Student: The target is the bacterial cation tolerance protein CutA.

Target sequence: MDLLAVFTTVANQGQADALARAAVEQRLAACVQTEAVRSTYRWHDEVTCEPEVRLMFKTSRARYPALEVLLLEQHPYELPAVFALPVVGATPEYLAWLRESLSA

Starting binder: SPIREGMTALEVVHTLDRVRREIGARMRPADQRRFFREQRRLFRPVALAFNRLALQGAPDAEIRRGVLEAAEPMIARQERGAARVNQ

In silico complex, binder last:
């Protein structure tokens, strides 16, 4: 199983909880972790810094396209950032749990 | 048509999203809000079709067909929006 860590950010914990619940309930992610971050970026020719909540979804390469589509549908931002990193290794028991969590 | 024959199902979805943003960006504010609200509503069946077929393990061509069938109202609304902003 090709394990991915998929990231996006939202404005607050309530938005994060809603996306996380949707992804896990639909078996598009095995788990989702959230963390408070501060984001610095250029927007309309100004550099801004603001607090956000970053989500990390643990999912498989097979589930990733459907997870991305869910995020496009439900994400509160007009231009959400969504990207994935490969997980190069994990313990066998953790991978087994992930497979079961992603299976209908 | 911005949707091309070699696109994967996911690329079709990305194209629908890009086209709605491009059209909406040219609208007056009140029209823009109504257009984006309707586009979100019309996208829901597209997302559901993608999710169902992908979870069933359908080949990409089947997912693409299901997505395009579900997207017909969304595409039609984009085409009407494009015609109005080009006047």
């Amino acid at each position: 199983m090709d394990l991915l860590a998929v990231f996006t950010t939202v404005a607050n914990q309530g938005q994060a909880d809603a996306l996380a619940r949707a992804a896990v309930e639909q078996r598009l992610a095995a788990c989702v972790q959230t963390e408070a971050v501060r984001s610095t970026y250029r927007w309309h020719d100004e550099v801004t810094c603001e607090p956000e909540v970053r989500l990390m979804f643990k999912t498989s390469r097979a589930r990733y396209p459907a997870l991305e589509v869910l995020l496009l549908e439900q994400h509160p931002y007009e231009l959400p950032a969504v990207f994935a990193l490969p997980v190069v290794g994990a313990t066998p028991e953790y991978l087994a749990w992930l497979r079961e969590s992603l299976s209908a | 048509s911005p949707i091309r024959e070699g696109m994967t199902a996911l690329e079709v979805v990305h194209t629908l999203d890009r086209v709605r943003r491009e059209i909406g960006a040219r609208m007056r504010p009140a029209d823009q809000r109504r257009f984006f609200r309707e586009q979100r509503r019309l996208f829901r069946p597209v997302a559901l079709a993608f999710n169902r077929l992908a979870l069933q393990g359908a080949p990409d061509a089947e997912i693409r067909r299901g997505v395009l069938e579900a997207a017909e109202p969304m595409i039609a609304r984009q085409e009407r929006g494009a015609a109005r902003v080009n006047q």

Tutor: All structures and outcomes here are computed predictions, untested by experiment.

Student: Binder residue A47 rests against target E73. What does A47R do?

Tutor: It is expected to hurt. The mutant has no reliable binding pose, perhaps because arginine is too large for this spot.

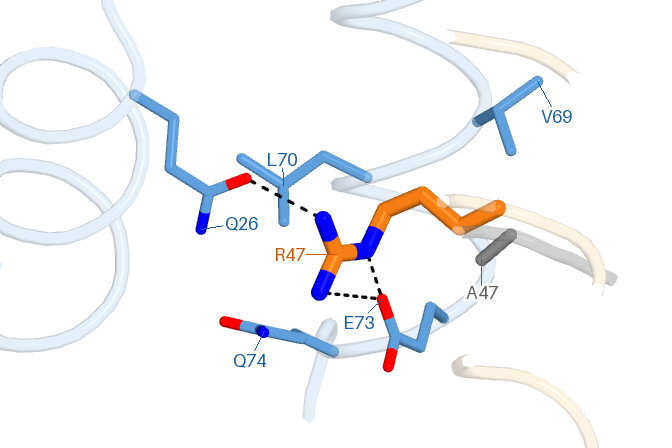
A47R near target V69, L70 and E73, with the old side chain gray, the new one orange and target residues blue. These views use one predicted model apiece and draw its polar contacts as dashes; the description keeps to bonds found in a majority of the models.

Student: What about R21E, F36K and R44V? R21 hydrogen-bonds to the target's E78 backbone and touches its L79, F36 grazes E78, and R44 forms a salt bridge with target E73.

Tutor: Predicted affinity is lower, and the binder's placement becomes uncertain. Losing arginines beside target glutamates probably spoils the charge match.

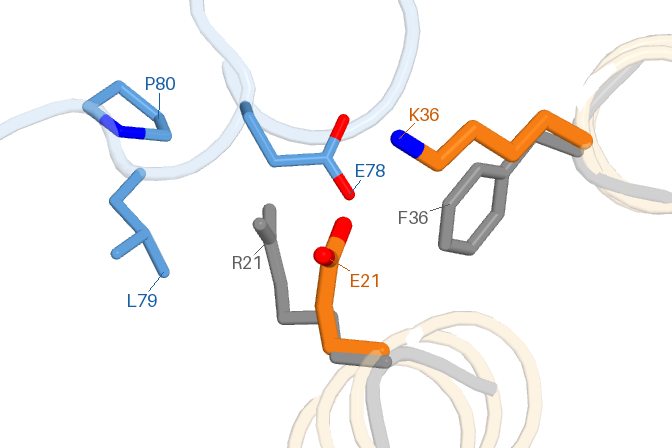
R21E and F36K, overlaid on the earlier pose, near target E78, L79 and P80.

Student: N51 hydrogen-bonds to target Q26. How does N51I fare?

Tutor: It comes out far ahead in the prediction and becomes the best design so far. Isoleucine nestles against target L28 and L70. Covering these leucines apparently outweighs losing hydrogen bonds, including those from binder R40 to the target backbone.

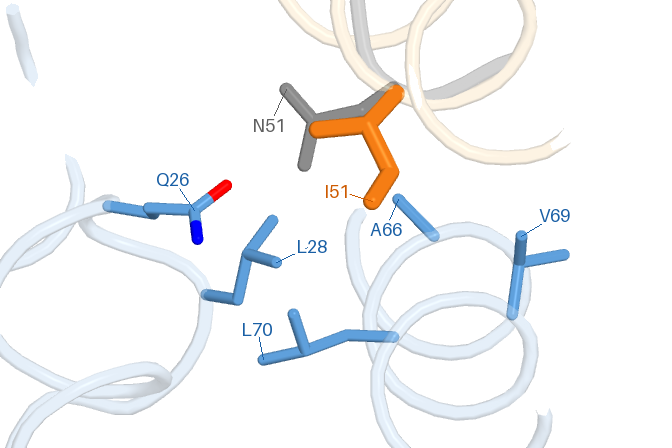
N51I among target Q26, L28 and L70.

Student: And F50W with I51F? F50 lies against target P65, A66 and V69, and I51 against those leucines.

Tutor: The pair is predicted to be very harmful. No dependable pose emerges, suggesting that the larger side chains overfill this patch.

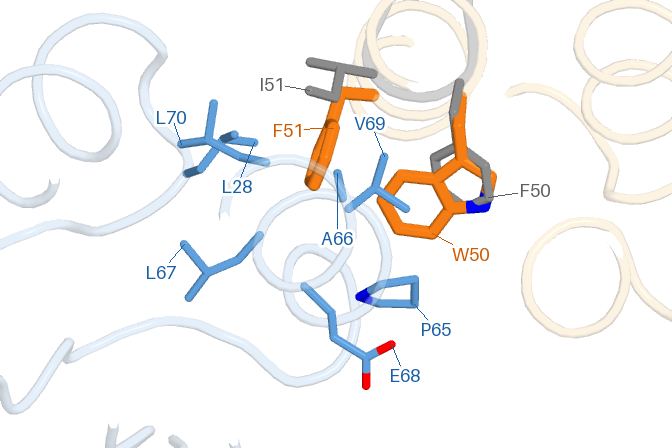
F50W and I51F, overlaid on the earlier pose, near target L28, P65, V69 and L70.

Student: F36 only brushes target E78, and L48 has no lasting target contact. What of F36L with L48R?

Tutor: They are expected to help, and both carry forward. L36 still just brushes E78, R48 finds no steady partner, and binder L10 loses touch with target E68, so the contacts don't explain the gain.

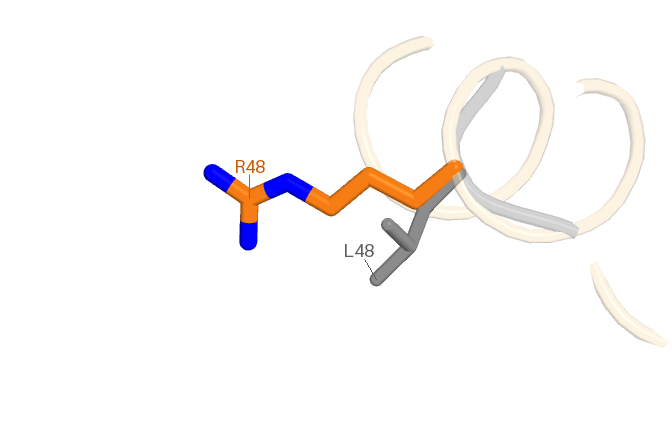
L48R, with no target residue close enough to draw.

Student: R20 forms a salt bridge with target E78. What happens with R20E?

Tutor: Predicted affinity is much lower. E20 makes no stable contact, and binder R21 leaves target L79. The substitution likely turns attraction to E78 into repulsion.

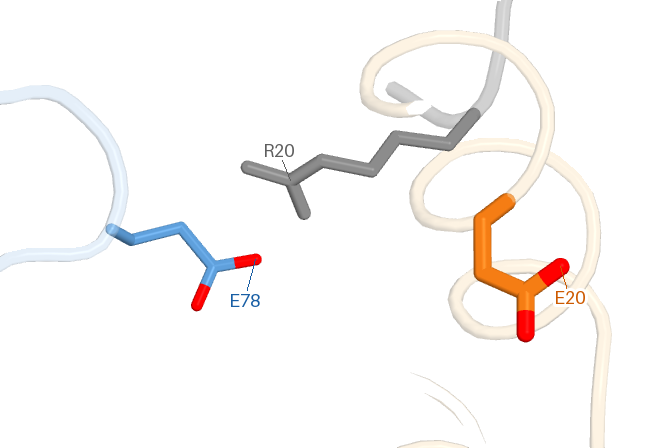
R20E beside target E78.

Student: How about V13L, R21S and R40Y? V13 touches target V69, R21 holds target E78 and L79, and R40 now bonds to the target's H75 backbone and pairs with E78.

Tutor: This mutant comes out far behind in the prediction, without a trustworthy pose. Removing arginines around E78 is a plausible cause, though crowding by L13 could contribute.

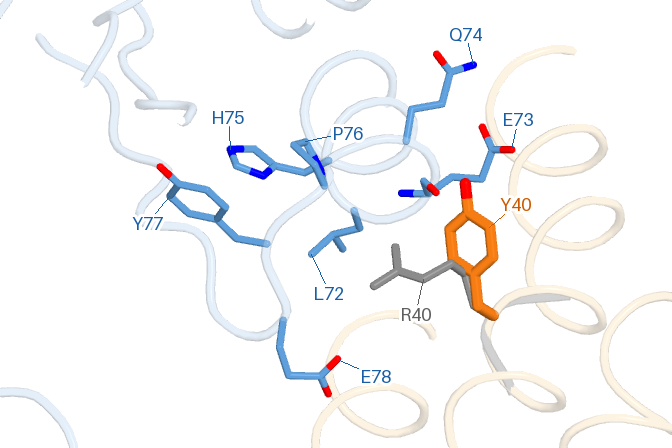
R40Y, overlaid on the earlier pose, near target E73, H75 and E78.

Student: Take H14R, L36I and L55V. H14 hydrogen-bonds to target E68, L36 grazes target E78, and L55 leans on target L28 and R63.

Tutor: Predicted affinity is higher, making this the best design so far. R14 forms a salt bridge with E68, which binder L10 touches again. I36 still grazes E78, and V55 keeps only R63. The new charge pair seems the likeliest cause, but this mutant doesn't isolate it.

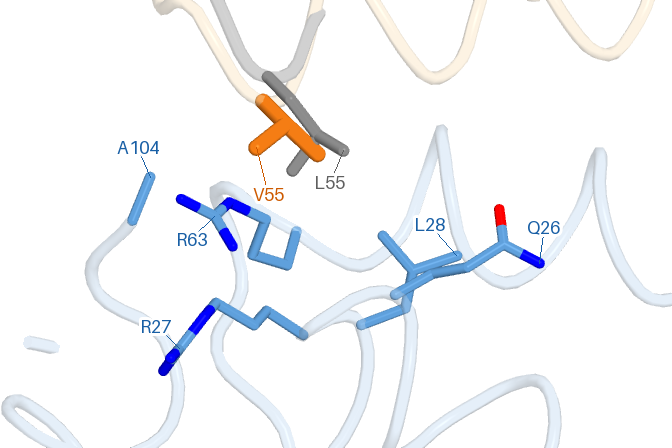
L55V near target L28 and R63.

Student: With I36 hardly reaching target E78, what does reverting it through I36L do?

Tutor: It is predicted to be harmless but no better, so I36 stays. Leucine makes the same marginal contact, and binder R40 loses its salt bridge to E78 at no evident cost.

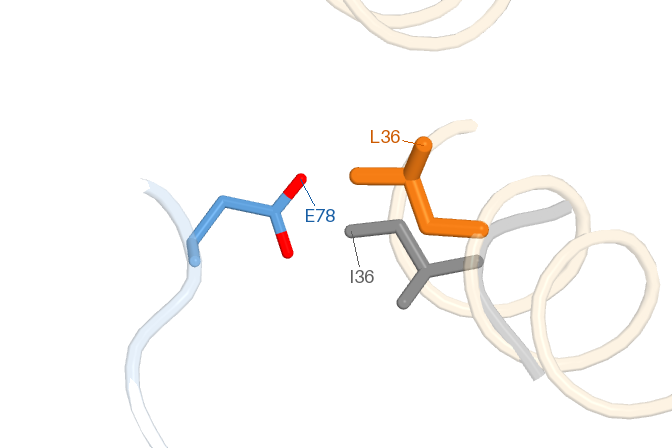
I36L beside target E78.

Student: L10 sits against target P65 and E68, while R48 skims target E73. What about L10R with R48Y?

Tutor: They are expected to hurt badly. Yet R10 touches target Y64 and P65 and pairs with E68, Y48 hydrogen-bonds to target Q74, and binder R44 pairs with E73. These contacts don't explain the loss, though partly burying a charge at position 10 may be costly.

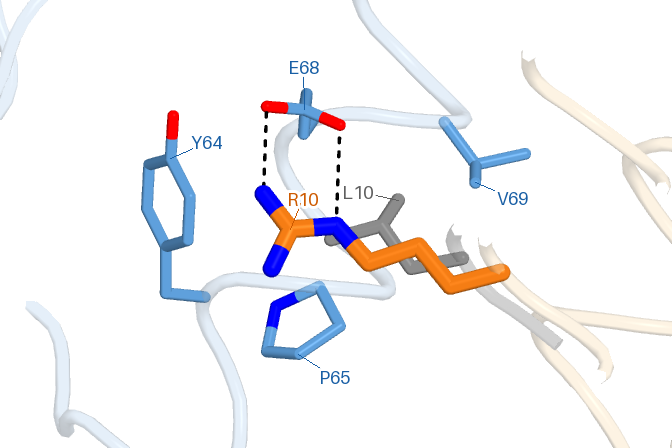
L10R near target Y64, P65 and E68.

Student: V55 contacts target R63. Does V55L matter?

Tutor: It comes out about level in the prediction, so V55 stays, although leucine regains target L28. Since reverting either 36 or 55 changes little, H14R probably accounts for the gain they share.

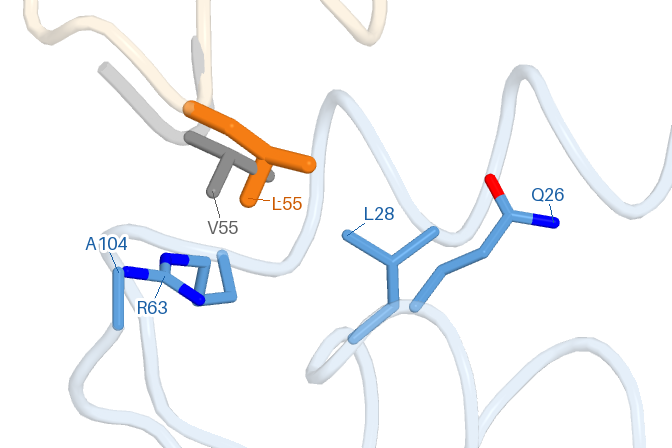
V55L near target L28 and R63.

Student: Consider V13D, R40L and R48P. V13 meets target V69, R40 pairs with target E78, and R48 skims target E73.

Tutor: Predicted affinity is far lower, and no clear pose remains. Each substitution is suspect: aspartate puts charge against a nonpolar residue, leucine cannot form a salt bridge, and proline tends to break helices.

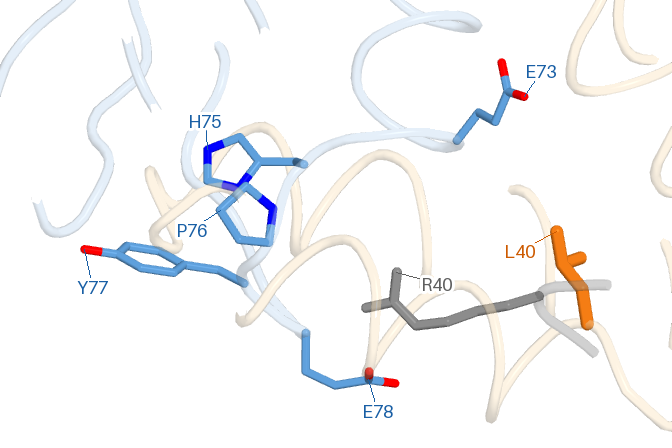
R40L, overlaid on the earlier pose, near target H75 and E78.

Student: What of L10A with F50L? L10 covers target P65 and E68, and F50 covers target P65, A66 and V69.

Tutor: Together they are predicted to be very harmful. A10 keeps only P65, and L50 only A66 and V69. Although binder R21 gains contact with target E78, the smaller side chains probably leave this patch underfilled.

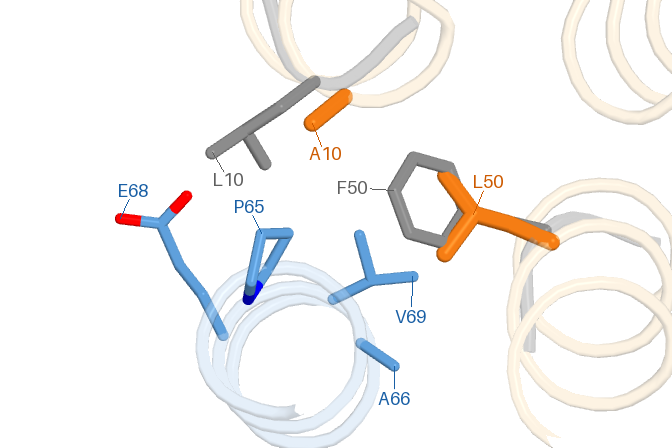
L10A and F50L near target P65, A66, E68 and V69.

Student: R44 and R48 both lightly touch target E73. How do R44K and R48M fare?

Tutor: Predicted affinity is about the same, and the arginines stay. K44 still skims E73, M48 has no steady partner, and binder I51 loses contact with target V69. Both substituted positions seem peripheral.

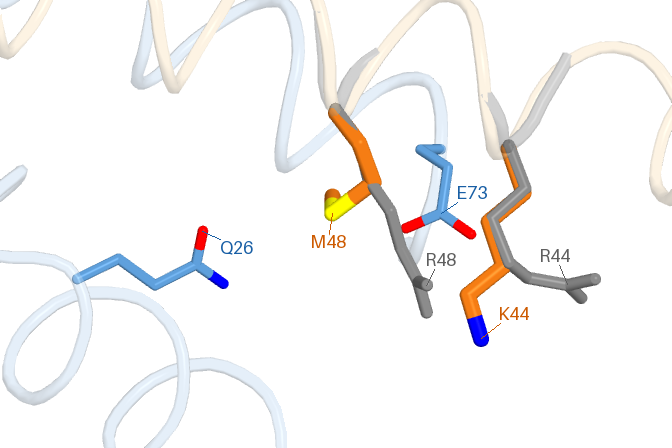
R44K and R48M near target Q26 and E73.

Student: And R14Y with A47I? R14 pairs with target E68, and A47 rests on target E73.

Tutor: They come out far behind in the prediction. Y14 hydrogen-bonds to E68 and touches target L72, while I47 meets target V69 and E73. Despite other new contacts, binder L10 loses its packing and R20 its salt bridge, suggesting that the added bulk shifts the binder.

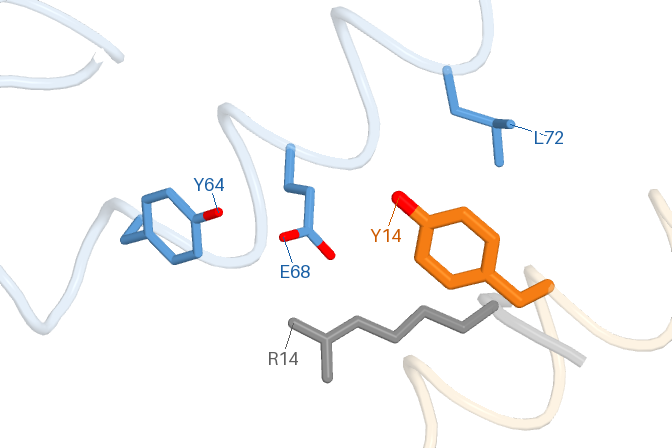
R14Y near target Y64, E68 and L72.

Student: What about L10F, D17V and V55L? L10 lies on target P65 and E68, D17 grazes target L72, and V55 touches target R63.

Tutor: The combination is predicted to be helpful and becomes the best design so far. F10 additionally reaches target V69, V17 settles against L72, and L55 regains target L28. Binder R21 and R40 add contacts too. V55L alone changes little, so better nonpolar packing at 10, 17 or both is the likely reason.

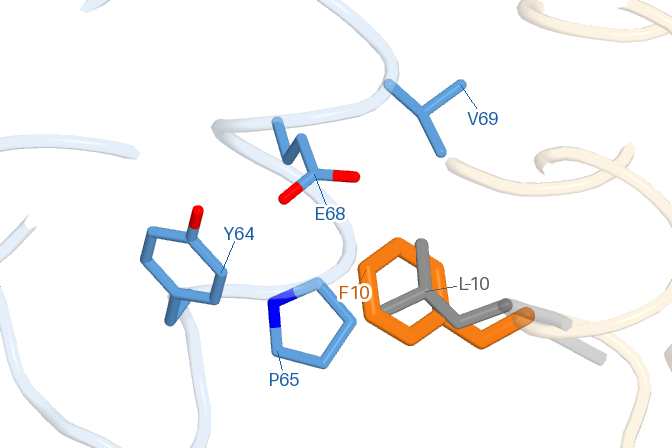
L10F near target P65, E68 and V69.

Student: L55 now leans on target L28 and R63. What does L55E do?

Tutor: It is expected to make little difference, and L55 stays. Glutamate only brushes target R63 and A104, so packing here appears dispensable.

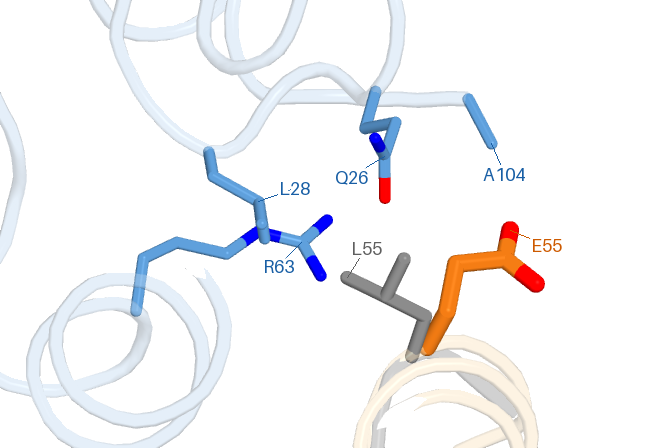
L55E near target L28, R63 and A104.

Student: How about R20L with F50W? R20 pairs with target E78, and F50 covers target P65, A66 and V69.

Tutor: Predicted affinity is much lower, with no convincing pose. The lost salt bridge, the oversized ring or both could be responsible.

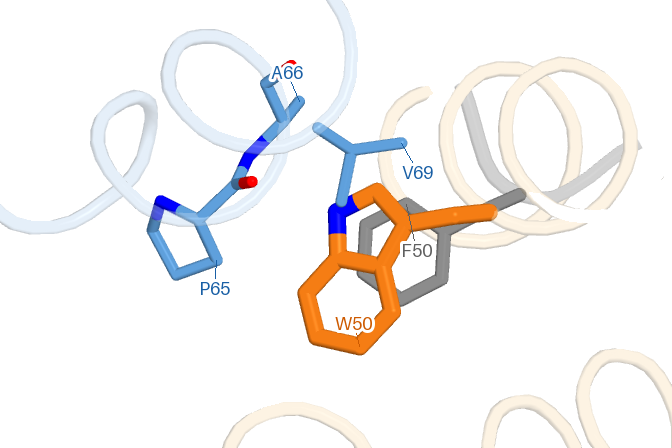
F50W near target P65, A66 and V69.

Student: And F50A alone, on that same target patch?

Tutor: It is expected to hurt. Alanine scarcely reaches target V69, and binder F10 loses target E68. The phenylalanine ring probably fills space that a methyl group cannot.

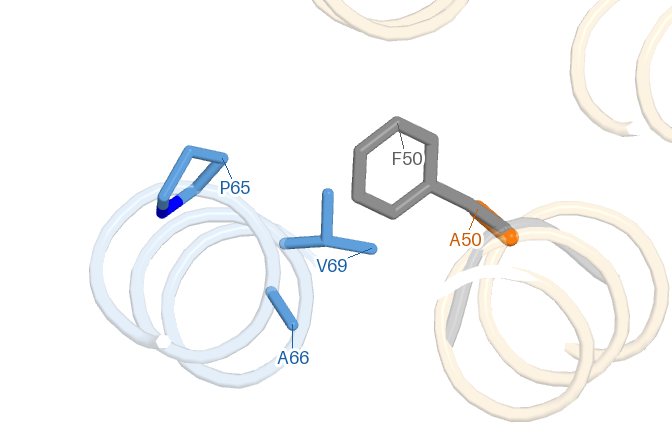
F50A near target P65, A66 and V69.

Student: Which design is best overall?

Tutor: The one carrying L10F, H14R, D17V, F36I, L48R and N51I. It comes out far ahead of the start in the prediction, with a confidently modelled interface.

Its sequence: SPIREGMTAFEVVRTLVRVRREIGARMRPADQRRFIREQRRLFRPVARAFIRLALQGAPDAEIRRGVLEAAEPMIARQERGAARVNQ

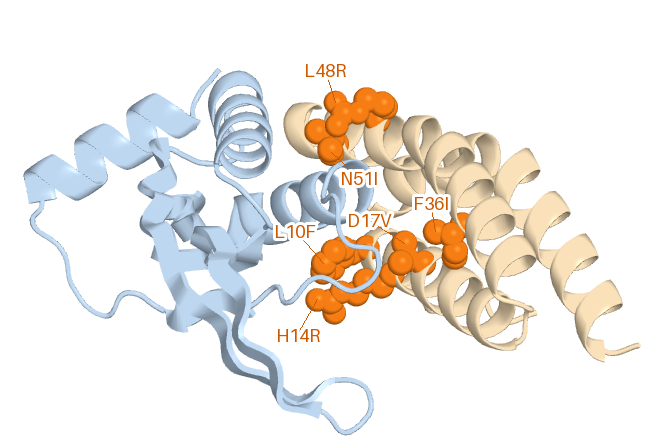
The final complex, with the target pale blue, the binder pale orange and side chains that differ from the start as orange spheres.

Student: So what does this target want from a binder?

Tutor: The predictions favor closely fitted nonpolar side chains flanked by positive charges. Binder I51, the clearest single gain, covers target L28 and L70. Binder F10, V13 and F50 gather around target V69, while V17 and F43 meet target L72. Among the binder's arginines, R14 pairs with target E68, and R20, R21 and R40 surround target E78, with the firmest evidence for R20. Positions 36, 44 and 55 tolerate some variation.

The predictions disfavor negative charge at 20, bulk at 47 and a small side chain at 50. Tryptophan at 50 and arginine or alanine at 10 also look unfavorable, though they appear only alongside other substitutions.